A lone phenylalanine, the only aromatic side chain in the binding site, sits on a helix of the DUF2262 domain-containing protein from Aeoliella straminimaris. This protein is our target, and the binder is a 74-residue miniprotein.

Target sequence: MCELNIAPMAGQPDEQLVEHARNFVGRLEEIDTASREAIAEELLETFNDVWREVGPPYTRERFVGKLQLTNLTWLYREDRPYAWYGTGKSDLFQGHEIEVHYNHDFSVYSVGLYG

Starting binder: SSPQERAAASASALIDHIEEVASGLSRRPLIAAIRFIQGLIDMIMDRAGMDDESRQRIRDDYEATGDRLLEESQ

Structure prediction before any mutation:
């Protein structure tokens, strides 16, 4: 289950919120695809070398296929937008979640593990 | 126009937008988008001080729309 959030500024006009929400929703698949690529670039090798306990190294495609976007939040103007990814039943990172921070144009700024 | 009329127009615009993009979303992102838009509509109605009867009509509309889109996504 993915949760989407937007945090409006005090006094923000409804028309601006509507415009931002439309842009946010309209770009969900793009943002998710780019995020999965960035997560694999940052974490696939580490997963295969450090976290994987059984079986052969994951291919990029298998690794990306385990990712589940669970939260995508736009914090308007003060902080970077961010997303959380999990790995579902596979639990690739032993209960840690993957956090992606974005630039305000939703290009990926950073990827890390949190837990 | 009144704050209530603007809020209703905003709600209608948001419902139209999710209908427009629904075919481009796979099921899981669609569920998330529907919930997000419905929550935003509630926030807009709260900010406008909309009366309970008007709120309920808009909620009935967006719930029916969400249900239909999810049914069609299967």
């Amino acid at each position: 289950m993915c949760e989407l959030n937007i945090a409006p500024m005090a006094g923000q006009p409804d028309e601006q919120l509507v415009e931002h929400a439309r842009n946010f929703v309209g770009r969900l698949e793009e943002i998710d695809t780019a995020s999965r690529e960035a997560i694999a670039e940052e974490l696939l090798e580490t997963f295969n070398d450090v976290w994987r306990e059984v079986g052969p190294p994951y291919t990029r495609e298998r690794f990306v296929g385990k990712l589940q976007l669970t939260n995508l939040t736009w914090l308007y103007r003060e902080d970077r937008p961010y997303a959380w990814y999990g790995t579902g039943k596979s639990d690739l990172f032993q209960g840690h979640e993957i956090e992606v921070h974005y630039n305000h144009d939703f290009s990926v700024y950073s990827v890390g593990l949190y837990g | 126009s009144s704050p209530q009329e603007r809020a209703a127009a905003s709600a209608s615009a948001l419902i139209d937008h999710i209908e427009e993009v629904a075919s481009g979303l796979s099921r899981r992102p669609l569920i998330a988008a529907i919930r997000f838009i419905q929550g935003l509509i509630d926030m807009i109605m709260d900010r406008a001080g909309m009366d309970d009867e008007s709120r309920q009509r808009i909620r009935d509309d967006y719930e029916a729309t969400g249900d239909r889109l999810l049914e069609e996504s299967q």

All structures and binding effects here come from computer prediction rather than laboratory measurement.

The binder's first two helices and their connecting loop lie against the target, with F36 touching that phenylalanine, target F24. Target residues are always labelled as such; all others are the binder's. Each mutant is compared with the parent, the best design so far, and its substitutions carry forward only if it becomes the new parent.

Does S10L/I44L hurt binding?

Result: No, it is predicted to help, and this mutant becomes the parent. In helix 1, S10 only grazes target V18, whereas L10 rests against target D14, E15 and V18. Position 44 in helix 2 keeps touching target D14. The added nonpolar surface at 10 may explain the gain, though neither substitution is tested alone.

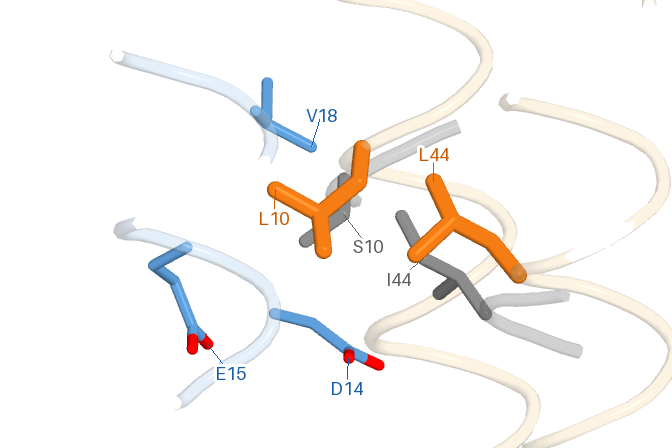
S10L/I44L beside target D14, E15 and V18, with old side chains gray, new ones orange and target residues blue. Here and below, any dashes link polar atoms that lie close in one sampled model; a bond that most other predictions lack is treated as absent in the text.

Does V21W/R28Y improve the fit?

Result: No, predicted binding worsens. W21 in helix 1 gains contact with target R22 and V25, while Y28 in helix 2 keeps target Q68 and removes a positive charge near target R36. However, H17 loses its hydrogen bond to the backbone of target R22, perhaps displaced by the bulky tryptophan.

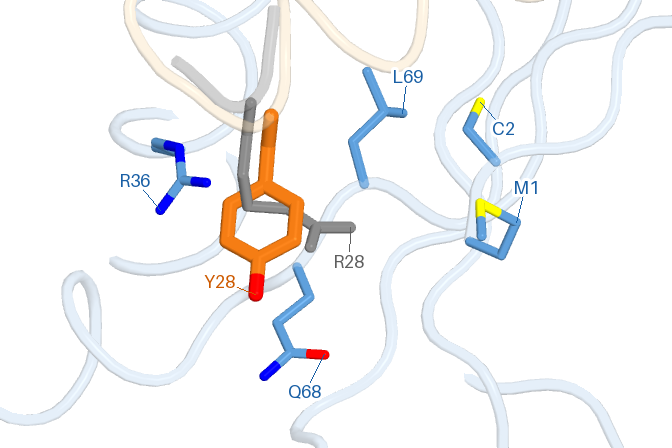
R28Y with target R36, Q68 and L69.

Does L10M/L25M/L44F weaken or strengthen the grip?

Result: It weakens the modelled grip. M10 loses target E15, and M25 in the loop loses target E29. F44 reaches beyond target D14 to L17 and V18, but apparently does not compensate.

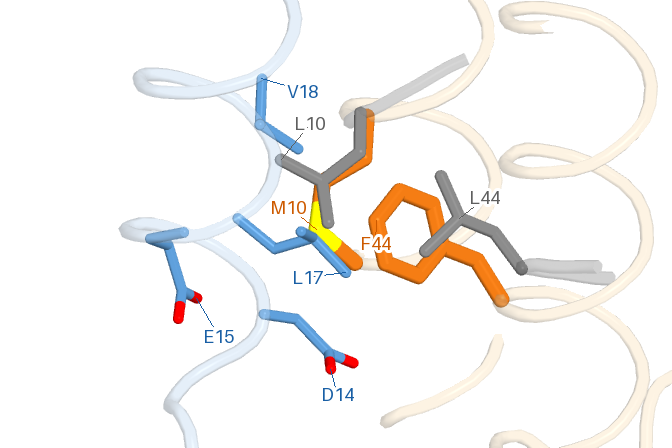
L10M/L44F with target D14, E15, L17 and V18.

Is it true that H17Y/S26R/R35W binds more poorly than the parent?

Result: Yes, the prediction is poorer. Y17 adds a hydrogen bond to the backbone of target G26, and W35 in helix 2 keeps target M1. In the loop, R26 trades serine's side-chain hydrogen bond with target E29 for salt bridges to target E29 and D32, but approaches the like-charged target R36. These mostly favorable contacts do not explain the decline.

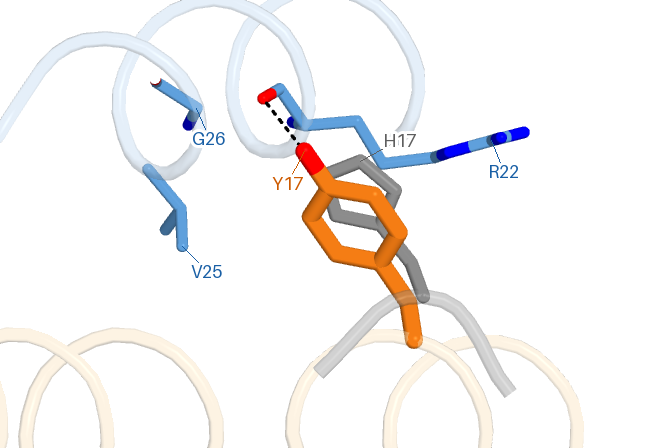
H17Y with target R22, V25 and G26.

True or false: A33K/R47M changes binding very little.

Result: False; predicted binding deteriorates sharply, and the binder cannot be placed reliably. Both positions lie in helix 2. Lysine puts a long, charged chain where A33 meets the nonpolar target V25, and methionine cannot reproduce R47's salt bridge with target D14. Either could be responsible.

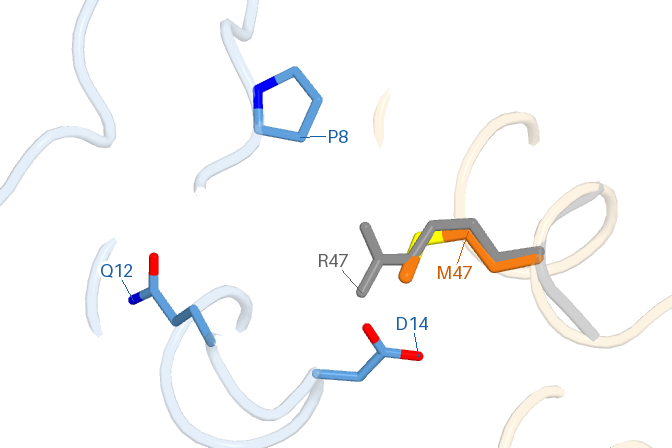
R47M laid onto the parent's pose, with target P8, Q12 and D14.

Does L44H/R47N hurt binding?

Result: Yes, it is predicted to hurt greatly, leaving no dependable docking. In the parent, L44 leans on target D14 while R47 pairs with its charge. Histidine is more polar than leucine and asparagine is short and neutral, so both contacts may suffer.

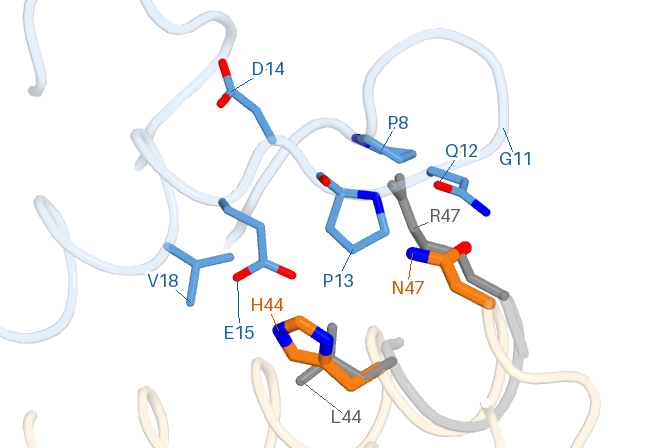
L44H/R47N with target Q12, D14 and V18.

Does R28E/R35K/L44I improve the fit?

Result: No, predicted binding is about the same, so the parent stays. E28 turns a repulsion from target R36 into a salt bridge and hydrogen-bonds to the backbone of target L69. Meanwhile, K35 and I44 loosen the contacts with target M1 and D14, respectively. Gains and losses may cancel.

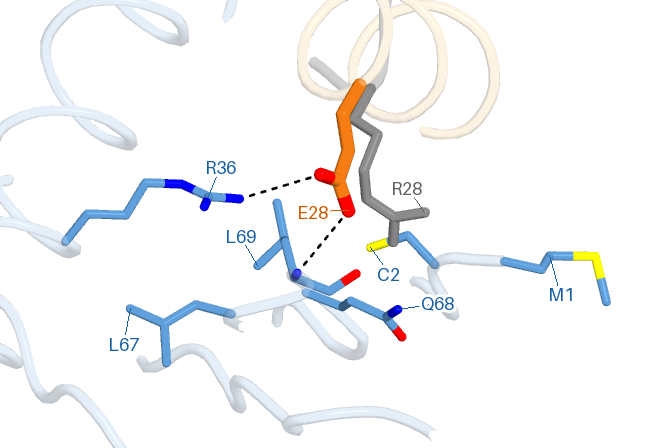
R28E with target R36, Q68 and L69.

Does A32L/L44R weaken or strengthen the grip?

Result: It greatly weakens the predicted grip, and the pose becomes uncertain. A32 in helix 2 lightly brushes target C2 and L28, where leucine may not fit. Arginine also replaces L44's compact contact with target D14 with a long, charged chain.

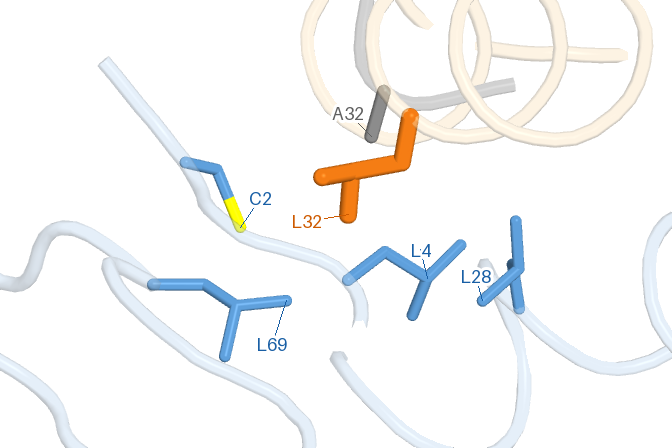
A32L with target C2, L4, L28 and L69.

Is it true that R6W/A32N binds more poorly than the parent?

Result: Yes, far more poorly in the model, which finds no convincing placement. R6 in helix 1 only just reaches target E15, and tryptophan removes that complementary charge. Asparagine brings a larger, polar group into A32's mostly nonpolar surroundings, which may be costly.

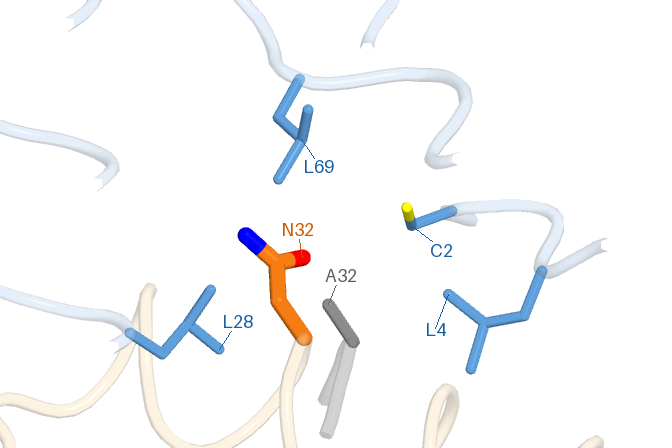
A32N with target C2, L4, L28 and L69.

True or false: L14Y/A33V/L40N changes binding very little.

Result: False; computed binding falls steeply, with no trustworthy pose. L14 in helix 1 normally meets target V18, while A33 and L40 in helix 2 meet target V25 and L17. Enlarging the first two and making the third polar plausibly disrupts this hydrophobic layer.

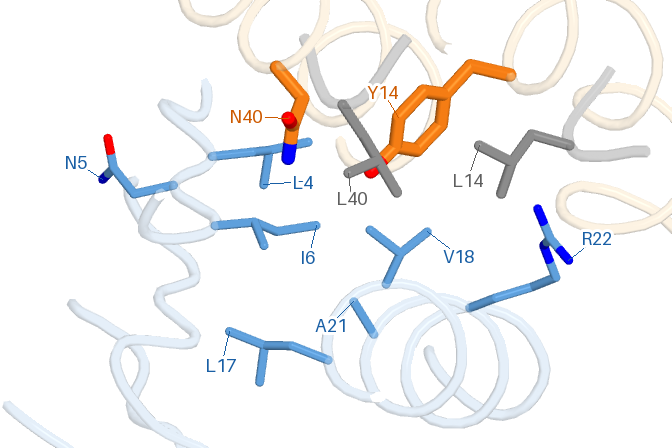
L14Y/L40N with target L17, V18, A21 and R22.

Does L10R/S26D/L44R hurt binding?

Result: Yes, predicted binding suffers badly, and the binder's position is unresolved. Arginines could suit target D14 and E15, but they replace leucines that pack there. Aspartate also puts a negative charge where S26 hydrogen-bonds to the acidic target E29, a likely repulsion.

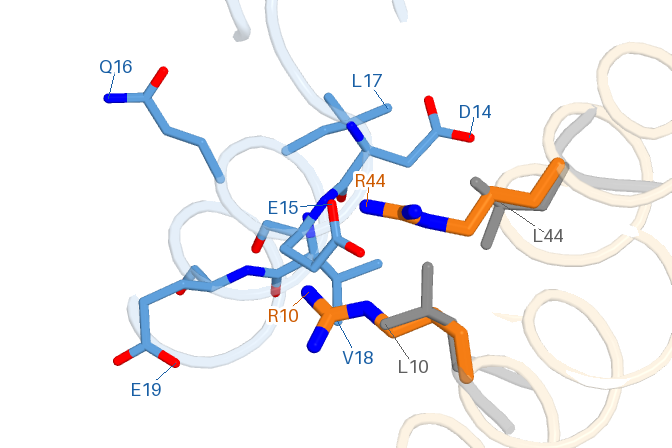
L10R/L44R laid onto the parent's pose, with target D14, E15 and V18.

Does S26L/F36L/R47S improve the fit?

Result: No, predicted binding is much worse, without a reliable complex. Position 26 loses the hydroxyl that meets target E29, and position 47 loses the charge that meets target D14. Leucine also replaces the helix 2 ring lying against target L4, A21, F24 and V25. Their separate effects cannot be distinguished.

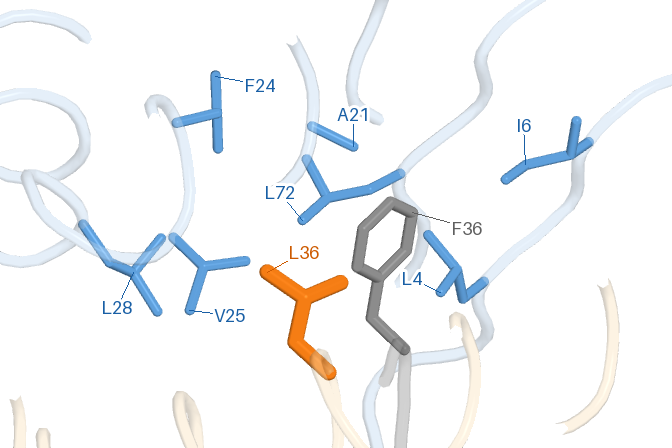
F36L with target L4, A21, F24 and V25.

Does R6Y/A32W/M43W weaken or strengthen the grip?

Result: It weakens the expected grip severely, and no clear docking emerges. Tyrosine removes the charge near target E15. Tryptophans replace tiny A32, beside target C2 and L28, and flexible M43, which touches target I6 from helix 2. Crowding is a reasonable suspicion.

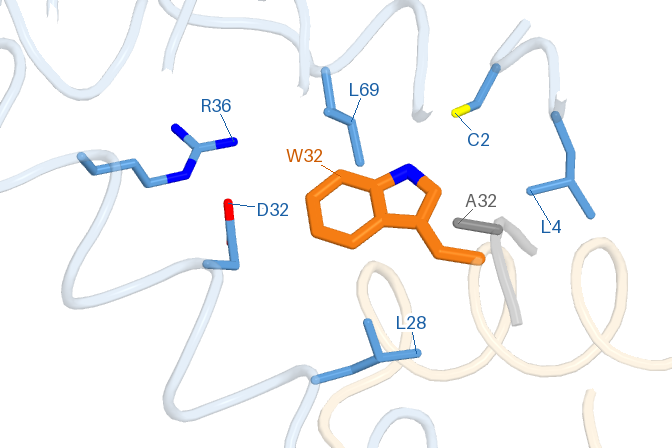
A32W with target C2, L4, L28 and L69.

Is it true that L14R/H17I/S26G binds more poorly than the parent?

Result: Yes, the prediction is far poorer and the pose doubtful. Arginine brings charge to L14's nonpolar contact with target V18. Isoleucine and glycine cannot make the side-chain hydrogen bonds that H17 and S26 offer target R22 and E29. Any of these could matter.

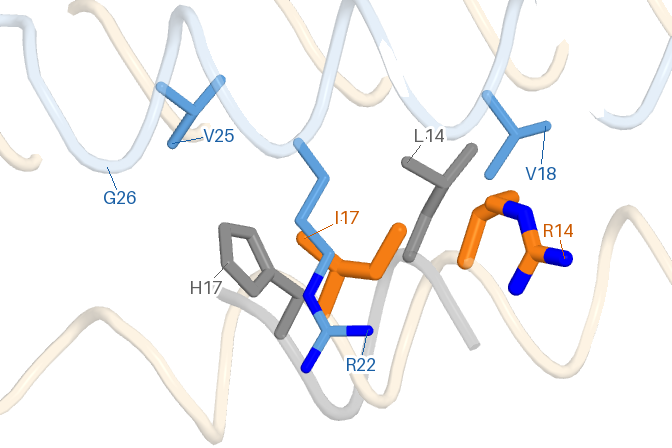
L14R/H17I with target V18, R22 and V25.

True or false: F36W/M43Y/L44R changes binding very little.

Result: False; modelled binding drops heavily, with no well-defined arrangement. All three enlarge helix 2 side chains that already touch the target: F36 at target F24 and its neighbors, M43 at target I6, and L44 at target D14. The extra bulk may keep the helix from seating.

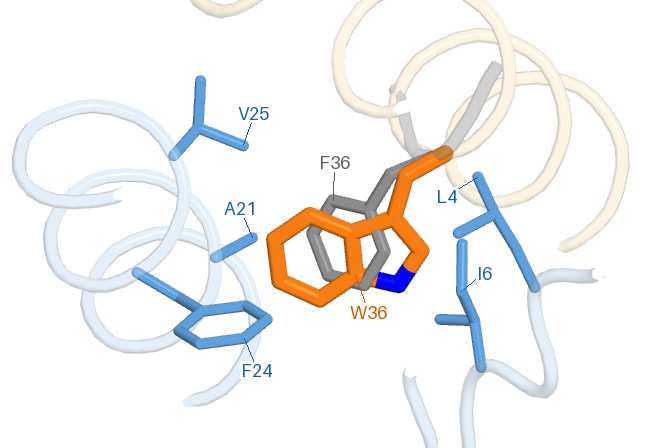
F36W with target L4, I6, A21, F24 and V25.

Does R28E/I34V/G39R hurt binding?

Result: No, it is predicted to help, giving a new parent. In helix 2, R39 hydrogen-bonds to the backbone of target L4, which glycine did not engage. E28 has no lasting target contact this time, but removes the repulsion from target R36. Position 34 stays clear of the target. The new bond and the charge relief may both contribute.

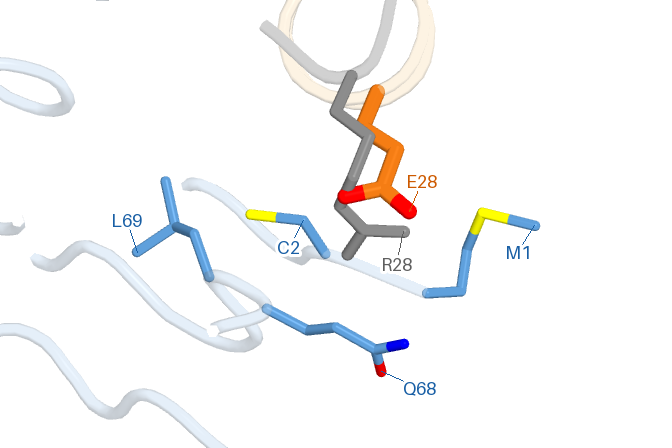
R28E with target M1, C2, Q68 and L69.

Does P29L/F36L/D46N improve the fit?

Result: Yes, predicted binding improves greatly, and this mutant becomes the parent. Early in helix 2, L29 keeps proline's contact with target L28 and adds target E29. L36 retains target L4, I6 and F24 but gives up target N5, A21 and V25, while position 46 makes no persistent contact. Replacing proline or trimming the ring may let the helix settle better, though the contacts alone hardly explain so large a gain. F36L also appeared in a much poorer mutant, so context matters.

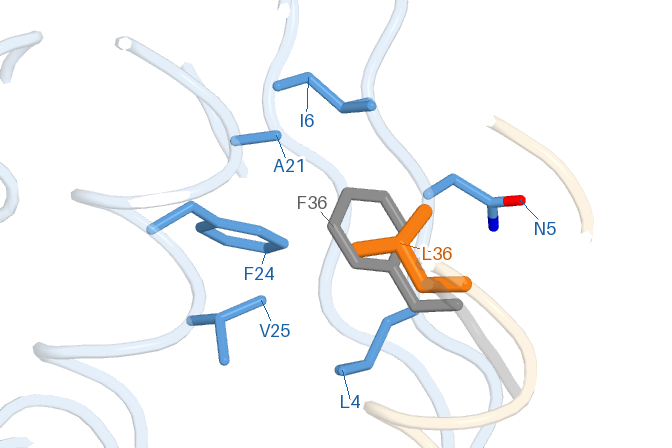
F36L with target L4, I6, A21, F24 and V25.

Does H17Q/L44R weaken or strengthen the grip?

Result: It weakens the predicted grip by a wide margin. Q17 still hydrogen-bonds to target R22 but loses histidine's packing on target R22 and V25. R44 shifts from target D14 to V18 without forming a salt bridge, and L10 loses its contacts with target D14, E15 and V18. Lost packing is the likely cause.

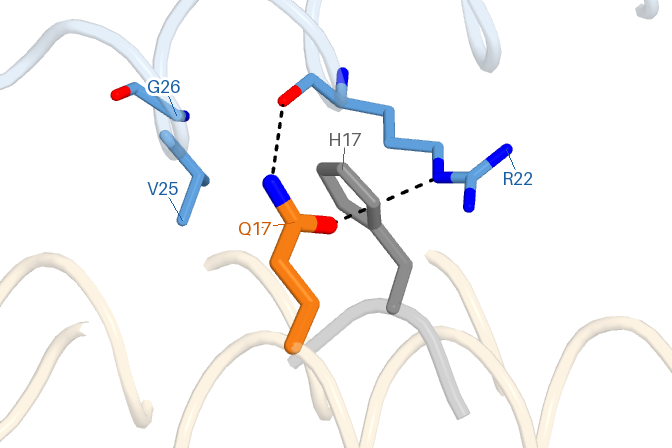
H17Q with target R22, V25 and G26.

The best design overall carries S10L/R28E/P29L/I34V/F36L/G39R/I44L/D46N. It is predicted to bind far better than the start, with a confidently modelled interface.

Final binder: SSPQERAAALASALIDHIEEVASGLSRELLIAAVRLIQRLIDMLMNRAGMDDESRQRIRDDYEATGDRLLEESQ

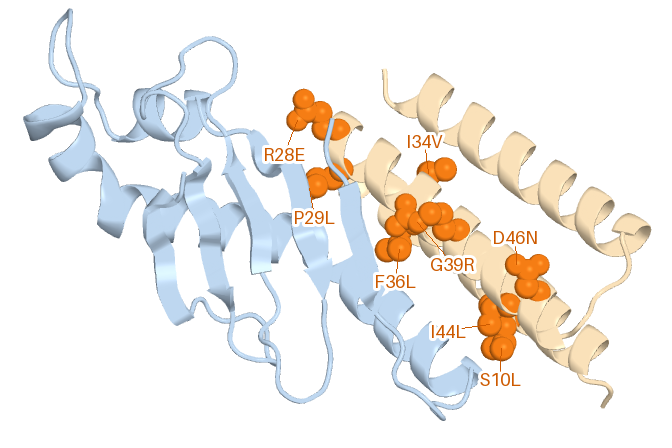
The final complex, with the target pale blue, the binder pale orange and side chains that differ from the start as orange spheres.

The predictions favor a layer of moderately sized nonpolar side chains. Leucines at 10, 14 and 44 cover the target's D14, E15 and V18 region, L29 meets target L28 and E29, L36 meets target L4, I6 and F24, and M43 meets target L17. Small alanines at 32 and 33 face target C2, L4 and V25.

Around this layer, they favor specific polar partners: H17 and R39 for the backbones of target R22 and L4, S26 beside target E29, and R6 and R47 for target E15 and D14.

They argue against enlarging 32 or 33, adding bulky aromatics, placing arginine at 44 or giving up R47, since every mutant doing so is predicted to be worse. Because substitutions always come in groups, these preferences are inferences about individual positions.